# Changing a nanobody against a colicin D immunity domain protein

The target is a colicin D immunity protein domain-containing protein from a Bacillota bacterium.

Target sequence: MSNREEILNLFRKILSSLLCISMETSDKHLKEKSLKYINEFENEYKSYYNLKKYFISNISEIVDFCNECYEDKDVFDYAEDVEYGLRELVNLSNKKGNN

Starting nanobody, numbered sequentially along the chain: QVQLVETGGGLVQPGGSLKLSCAASGSDLSDYITGWYRQAPGKQRELVATMFSEDSIYSEDSVKGRFTISRDNAKNTVYLQMNSLKPEDTAVYYCNAIYEERLRNQYWGQGTQVTVSS

Co-folded model of the target and the binder:
Amino acid sequence: MSNREEILNLFRKILSSLLCISMETSDKHLKEKSLKYINEFENEYKSYYNLKKYFISNISEIVDFCNECYEDKDVFDYAEDVEYGLRELVNLSNKKGNN
Amino acid sequence: QVQLVETGGGLVQPGGSLKLSCAASGSDLSDYITGWYRQAPGKQRELVATMFSEDSIYSEDSVKGRFTISRDNAKNTVYLQMNSLKPEDTAVYYCNAIYEERLRNQYWGQGTQVTVSS
């Protein structure tokens, strides 16, 4: 399985978890931000290079979003899945999958 | 509990150079994703360059070839070497660190001003 395929698969899992947050939260702020990230990822999905650049440029903001989600019990587990997916993307970008 | 302190900002003429430093205390930066961001007046903060590891470095297209991020592990310090500075590089520059093993551990410095003006 190629490094590119693993990264795309992780993006799909992140998108799925963001969709769950957008559907399950009763917090309008969290819903709006989750939908924003979903839209941005989908706009970049057609180009692996652009999607990777998007991740790098926005990792800090998305991590802050996950931290906000941890305050909402309805979406806590989905936010953990987003953070896990981001960490795995970092590992693949950093160590070429050695870990 | 990581503290980040930026230094090295200042006023410089177009075409000049500056080297920013971000000294960390409380933890070893080698375990962190480190980066430089900037925010010009009235604009959103944007990524300038990030280092996932010594061999995995990314820079914004507008600074590629002019700015270089580096790290000195012995000094626990991240640098941004800025060459061929342009007026549009004027901004407050912020250091950022995110713990690789738990991304929710994220830290920012207070920023250092860079002004490029004739």
């Amino acid at each position: 399985m190629s490094n590119r395929e693993e990264i795309l698969n992780l993006f799909r899992k992140i998108l799925s978890s963001l969709l769950c947050i957008s559907m399950e939260t009763s917090d309008k702020h969290l819903k709006e931000k989750s939908l924003k990230y979903i839209n941005e990822f989908e706009n970049e999905y057609k180009s692996y290079y652009n999607l990777k650049k998007y991740f790098i440029s926005n990792i800090s903001e998305i991590v802050d979003f996950c931290n906000e989600c941890y305050e909402d019990k309805d979406v806590f587990d989905y936010a953990e899945d987003v953070e896990y997916g981001l960490r795995e993307l970092v590992n693949l970008s950093n160590k070429k999958g050695n870990n | 509990q990581v503290q980040l302190v930026e230094t090295g900002g200042g006023l410089v003429q177009p075409g000049g150079s500056l080297k920013l430093s971000c000294a960390a205390s409380g933890s070893d930066l080698s375990d962190y994703i480190t980066g430089w961001y900037r925010q010009a007046p009235g604009k959103q903060r944007e990524l300038v360059a990030t280092m996932f590891s010594e061999d995995s470095i990314y820079s914004e297209d507008s600074v590629k070839g002019r700015f270089t991020i580096s790290r000195d592990n012995a000094k626990n310090t991240v640098y941004l070497q800025m060459n061929s500075l342009k007026p549009e590089d004027t901004a407050v520059y912020y250091c950022n660190a995110i713990y690789e093993e738990r991304l929710r551990n994220q830290y920012w410095g207070q920023g250092t001003q860079v002004t490029v003006s004739s």

Nothing here has been tested at the bench: the structures and the effect of every change are computer predictions.

## Asn96Leu

The first mutant replaces Asn96, in CDR3 of the nanobody, with leucine, and predicted binding is weaker. The starting design remains the current lead. The change swaps a polar amide for a greasy side chain of similar size. Neither version is placed on the target with confidence, so there are no reliable contacts to explain the loss.

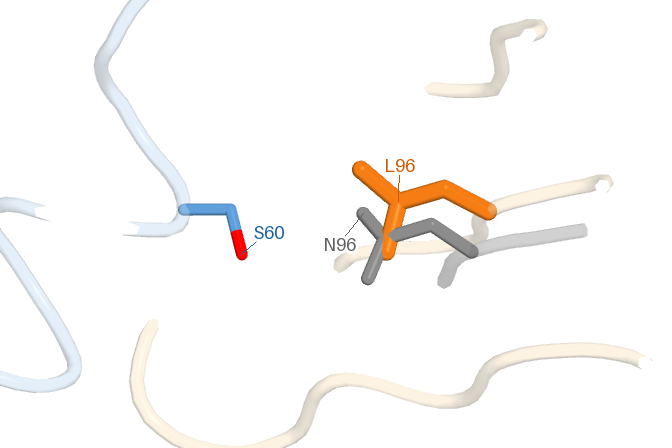
Close-up of Asn96Leu near target Ser60, with the old side chain in gray, the new one in orange and the target in blue. These views use one predicted model apiece and draw its polar contacts as dashes; some don't hold up in repeat predictions, and the text doesn't count them.

## Leu103Asn

Leu103, also in CDR3, becomes asparagine, and the calculation disfavors it. The current lead does not change. A branched hydrophobic side chain gives way to a polar one. With no trustworthy placement before or after, the contacts cannot say what leucine was doing, though a loss of greasy surface is a possible cause.

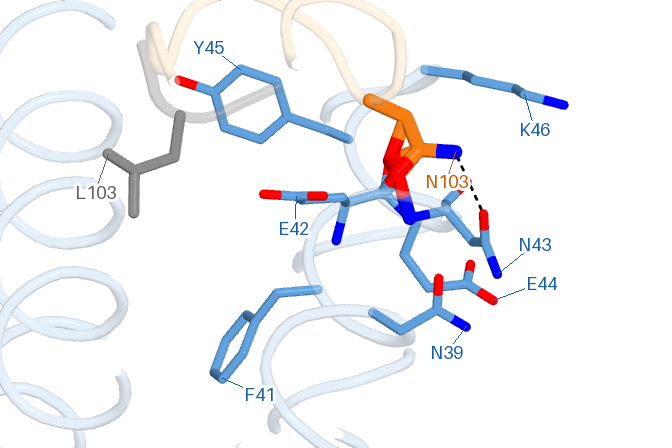
Close-up of Leu103Asn, with the old binder laid onto the new pose and target residues Asn39 to Lys46 drawn.

## Phe52His

In CDR2, Phe52 is replaced by histidine. Predicted affinity decreases, and the lead is kept as it was. Histidine is still aromatic, but it is smaller and more polar than phenylalanine. That may matter if the position faces a greasy surface, but neither model is settled enough to show its neighbors.

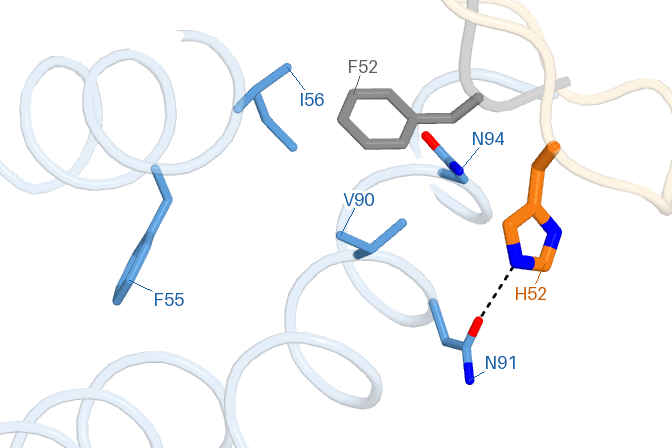
Close-up of Phe52His, with target residues Phe55, Ile56, Val90, Asn91 and Asn94 drawn.

## Arg104Tyr

Arg104, in CDR3, is exchanged for tyrosine, and the change is predicted to impair binding. The starting design stays in front. The mutant gives up a long, positively charged side chain for an uncharged aromatic one. The pose is uncertain on both sides of the comparison, so which target residues miss the arginine is unclear.

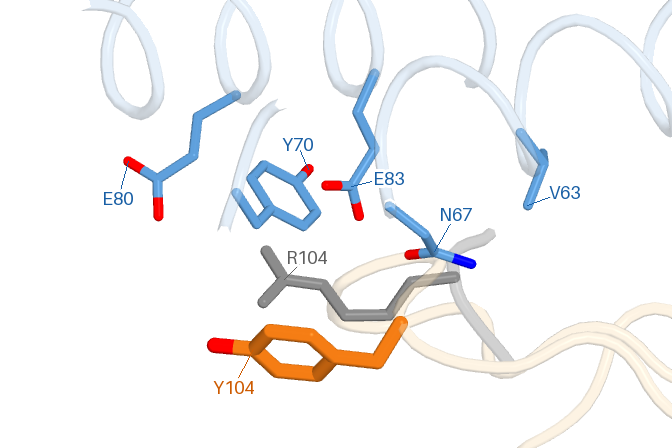
Close-up of Arg104Tyr, with target residues Val63, Asn67, Tyr70, Glu80 and Glu83 drawn.

## Leu103Ile

This mutant returns to Leu103 and puts isoleucine there, a predicted loss that leaves the current lead in place. Isoleucine is as greasy as leucine and the same size, but it branches closer to the backbone. If the result holds, hydrophobic character alone is not enough at 103, and the side chain's shape probably counts too. No dependable contacts exist to test that.

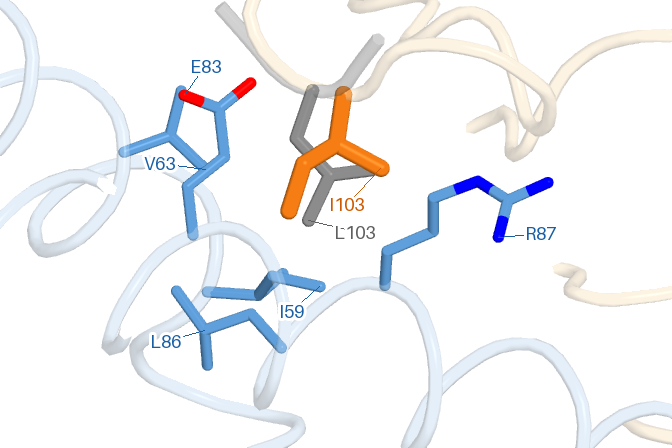
Close-up of Leu103Ile, with target residues Ile59, Val63, Glu83, Leu86 and Arg87 drawn.

## Leu103Thr

Threonine now takes the place of Leu103, and predicted binding is again weaker than for the current lead, which stands. Threonine is shorter than leucine and carries a hydroxyl, so it offers less greasy surface. That fits the asparagine result at this position, but the placement is still too uncertain to tie the loss to any target residue.

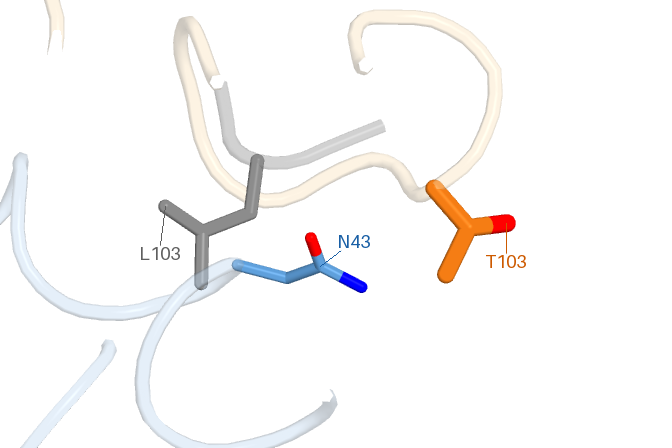
Close-up of Leu103Thr, with the old binder laid onto the new pose and target Asn43 drawn.

## Ile98Asn

Ile98, near the start of CDR3, becomes asparagine. The calculation disfavors the change, and the lead is retained. A hydrophobic side chain is lost and a polar amide gained, which could cost greasy contact with the target or within the loop. The models do not settle which.

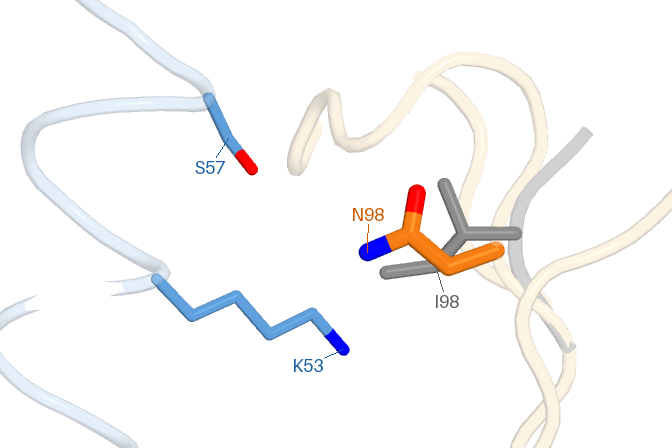
Close-up of Ile98Asn, with the old binder laid onto the new pose and target residues Lys53 and Ser57 drawn.

## Tyr58Leu

Tyr58, in CDR2, is changed to leucine, with almost no predicted effect on affinity. The mutant does not displace the current lead. Its leucine lies against target Lys53 and Ile56, whereas the tyrosine it replaces has no reliable placement to compare. Leucine lacks the aromatic ring but is still hydrophobic, which may be why little is lost.

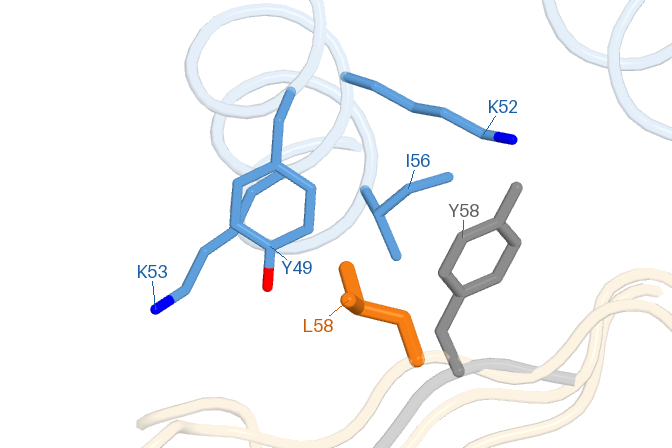
Close-up of Tyr58Leu, with target residues Tyr49, Lys52, Lys53 and Ile56 drawn.

## Arg102Pro

Arg102, in the middle of CDR3, becomes proline, and predicted binding is far stronger. This mutant becomes the current lead. The nanobody now has a usable placement on the target, yet Pro102 itself only grazes Glu83 and Arg87. So slight a contact does not account for so large a gain. Proline's rigid ring may instead help hold the loop in a shape that suits its neighbors, but that is an inference.

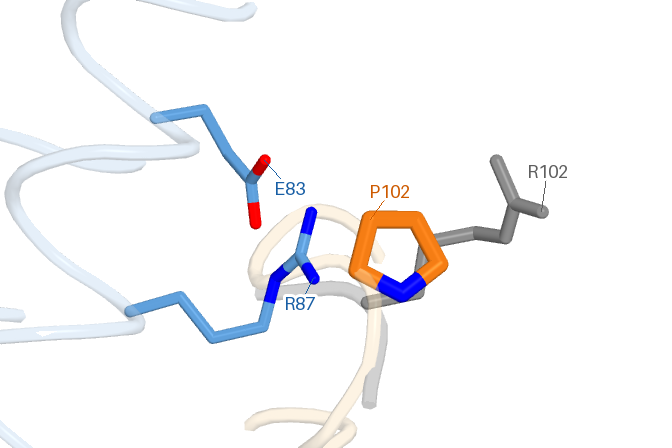
Close-up of Arg102Pro, with target residues Glu83 and Arg87 drawn.

## Arg104Tyr, on the Pro102 background

The same tyrosine change at Arg104 is now made in the new lead, and it brings a large predicted loss. The lead keeps its arginine. There, Arg104 hydrogen-bonds through its backbone to Asn67 of the target and rests against Tyr70. With tyrosine, the confident placement disappears. The long, charged side chain appears to suit this spot better than an aromatic ring.

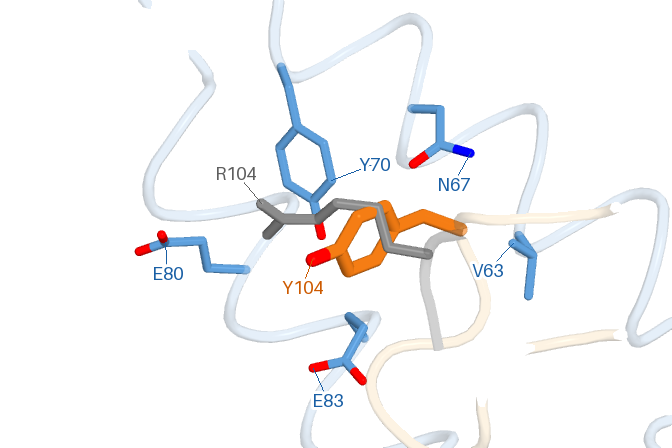
Close-up of Arg104Tyr, with the mutant laid onto the earlier pose and target residues Val63, Asn67, Tyr70, Glu80 and Glu83 drawn.

## Asn96Tyr

Asn96 in CDR3 is replaced by tyrosine, and predicted affinity drops sharply. The Pro102 design remains the lead. In it, Asn96 makes only a glancing contact with target Ser60; in the mutant, the placement is no longer reliable. Tyrosine and the leucine tried earlier are both less polar than asparagine, which may be a poor match for a spot beside a serine.

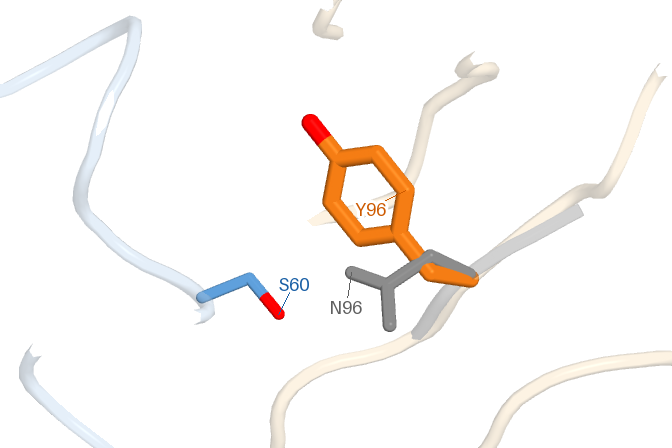
Close-up of Asn96Tyr, with the mutant laid onto the earlier pose and target Ser60 drawn.

## Glu101Gln

Glu101, in CDR3, becomes glutamine, and predicted binding hardly moves. The current lead is not replaced. Glu101 lies against target Arg87 and forms a salt bridge with it. Glutamine is almost the same size but uncharged, so it keeps the packing and loses the salt bridge. By inference, that charge pair adds little to the predicted binding here.

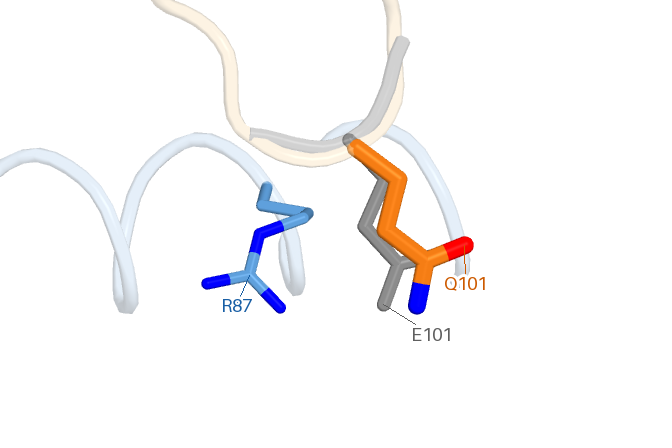
Close-up of Glu101Gln, with target Arg87 drawn.

## Glu54Ala

In CDR2, Glu54 is cut back to alanine. The change is predicted to improve binding, and the mutant becomes the current lead, carrying Pro102 and Ala54. Glu54 had no lasting contact with the target. Ala54 lies against Asn94 and hydrogen-bonds to it through its backbone. A small, uncharged side chain probably lets this part of the loop sit closer.

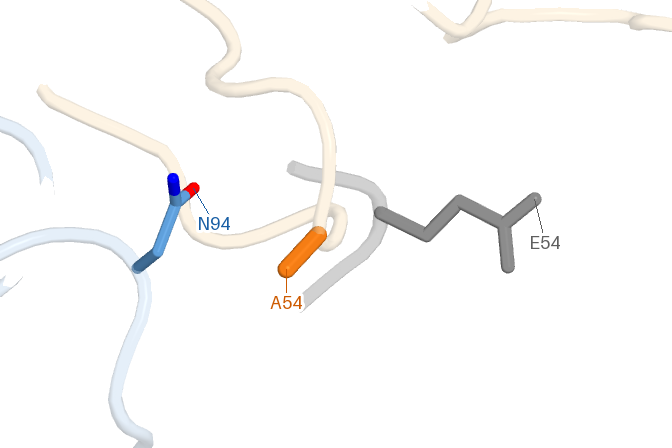
Close-up of Glu54Ala, with the old binder laid onto the new pose and target Asn94 drawn.

## Asp55Gly

The next residue in CDR2, Asp55, becomes glycine, a further predicted gain. The current lead now combines Pro102, Ala54 and Gly55. Asp55 made no steady contact with the target, and Gly55 just brushes Asn94. The new contact is too small to explain much. Losing a charged side chain that did no visible work may help, though the loop's added flexibility could also play a part.

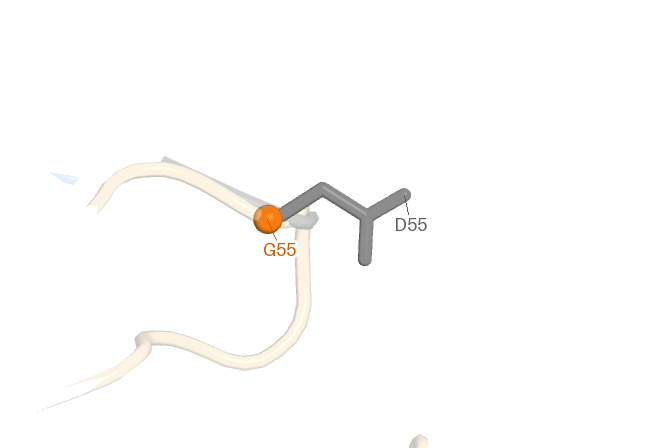
Close-up of Asp55Gly, with no target residue close enough to be drawn.

## Leu103Pro

Proline replaces Leu103, next to Pro102, and predicted binding is much weaker. The lead keeps leucine, which packs against Glu83, Leu86, Arg87 and Val90 of the target and hydrogen-bonds to Glu83 through its backbone. Pro103 has no steady contact at all. Nearby, Glu100 loses Val90 and Asn94, and Glu101 loses Arg87. Arg104 gains packing on Val63 and Glu83 and a salt bridge with Glu83, but this does not make up the difference. Proline's rigidity probably shifts the loop here.

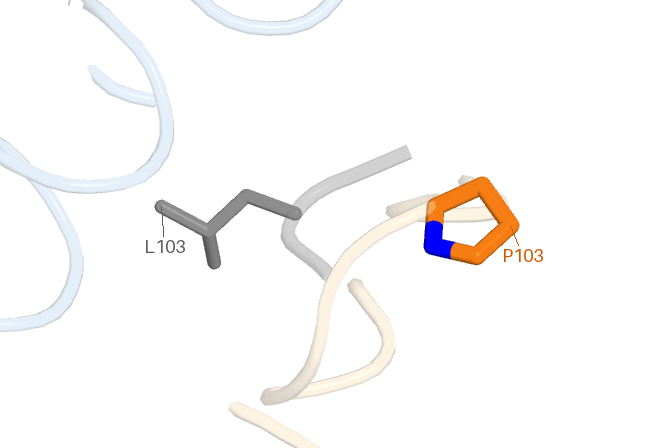
Close-up of Leu103Pro, with the old binder laid onto the new pose and no target residue close enough to be drawn.

## Arg104Ser

Arg104 is shortened to serine, and the calculation strongly disfavors it. The current lead stands. As before, its Arg104 bonds to Asn67 through the backbone and packs on Tyr70, and the mutant has no confident placement. Serine is too short to cover Tyr70 as arginine does. Since tyrosine also fails in the predictions, size alone is probably not the whole requirement.

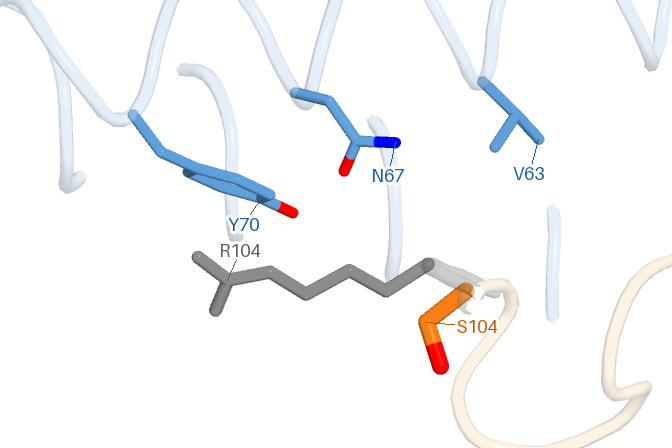
Close-up of Arg104Ser, with the mutant laid onto the earlier pose and target residues Val63, Asn67 and Tyr70 drawn.

## Phe52Tyr

Phe52, in CDR2, gains a hydroxyl by becoming tyrosine, and the predicted loss is large. Phenylalanine stays in the lead, where it packs on Ile56, Val90 and Ser93 of the target. Tyr52 keeps Val90 and Ser93 and picks up Asn94, but it loses Ile56. The added polar group seems unwelcome in this mostly greasy pocket, in line with the earlier histidine result.

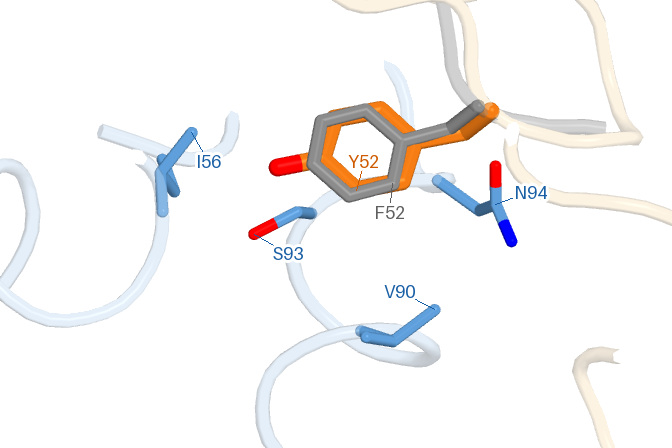
Close-up of Phe52Tyr, with target residues Ile56, Val90, Ser93 and Asn94 drawn.

## Glu100Leu

Glu100, in CDR3, is replaced by leucine, and predicted affinity decreases. The lead is unchanged. Its Glu100 packs on Val90 and hydrogen-bonds to Asn94 of the target. Leu100 only skims Arg87 and Val90, and Ala54 loses its packing on Asn94. A greasy side chain cannot replace the hydrogen bond, which is a likely part of the loss.

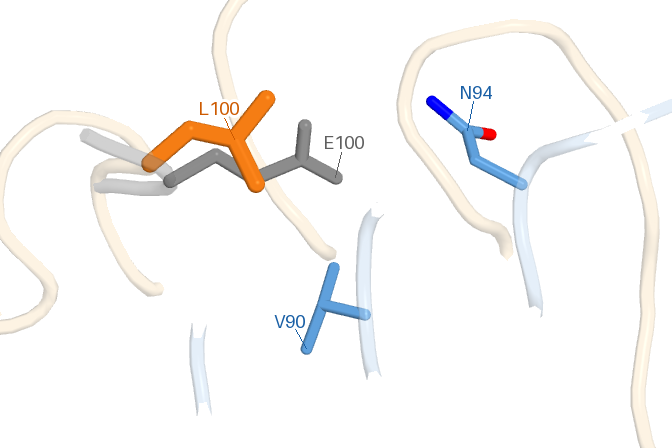
Close-up of Glu100Leu, with target residues Val90 and Asn94 drawn.

## Gln106Asn

Gln106, late in CDR3, is shortened by one carbon to asparagine, and predicted binding is essentially level. The current lead stays. Both side chains hydrogen-bond to Ser60, including its backbone, and to Asp64. Asn106 loses the packing on Ser60, as does the nanobody's Tyr37, while Asn96 gains a hydrogen bond to Ser60. Keeping the same amide group probably explains the small effect.

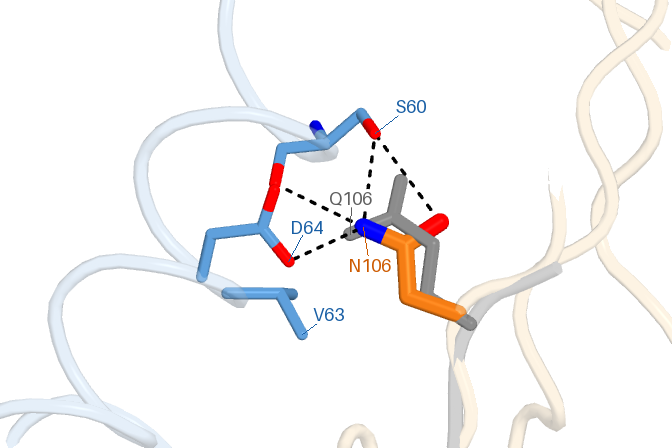
Close-up of Gln106Asn, with target residues Ser60, Val63 and Asp64 drawn.

## The final design

The overall best is the design with Arg102Pro, Glu54Ala and Asp55Gly. Its predicted binding is far stronger than the start's, and its modelled interface is moderately confident.

Final sequence: QVQLVETGGGLVQPGGSLKLSCAASGSDLSDYITGWYRQAPGKQRELVATMFSAGSIYSEDSVKGRFTISRDNAKNTVYLQMNSLKPEDTAVYYCNAIYEEPLRNQYWGQGTQVTVSS

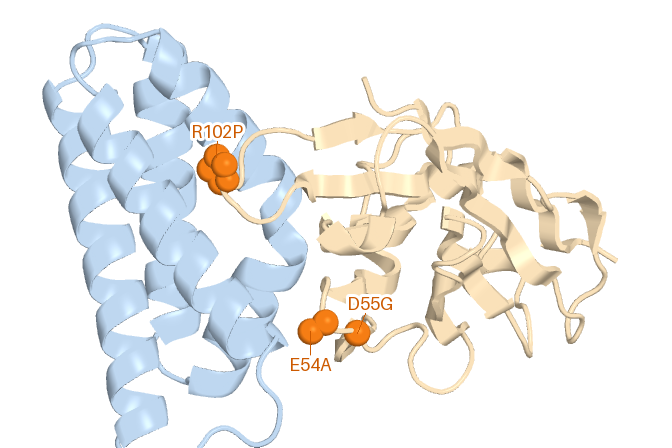
The whole complex, with the target in pale blue, the nanobody in pale orange and the side chains that differ from the start as orange spheres.

## What this target wants from a binder

The predictions favor a binder that fills the greasy patch around target Ile56, Leu86 and Val90 and surrounds it with polar contacts. Phe52 and Leu103 carry much of that patch. At 52, a purely hydrophobic aromatic is favored over histidine or tyrosine. At 103, leucine is favored over asparagine, threonine, isoleucine and proline, so both greasiness and shape seem to matter.

Around the patch, position 104 favors arginine beside Tyr70, and position 100 favors a side chain that can hydrogen-bond to Asn94. Position 106 accepts either amide next to Ser60 and Asp64. At 101, the charge facing Arg87 looks optional. At 58, leucine did as well as tyrosine, though that was seen only before the pose was settled. Asparagine is preferred at 96 over leucine or tyrosine.

In the CDR2 loop near Asn94, small uncharged residues at 54 and 55 are favored over acidic ones. Proline is strongly favored at 102 but strongly disfavored at 103, so rigidity helps only in the right place. The predictions advise against polar groups in the greasy patch, and against bulk or charge in CDR2 that meets nothing on the target.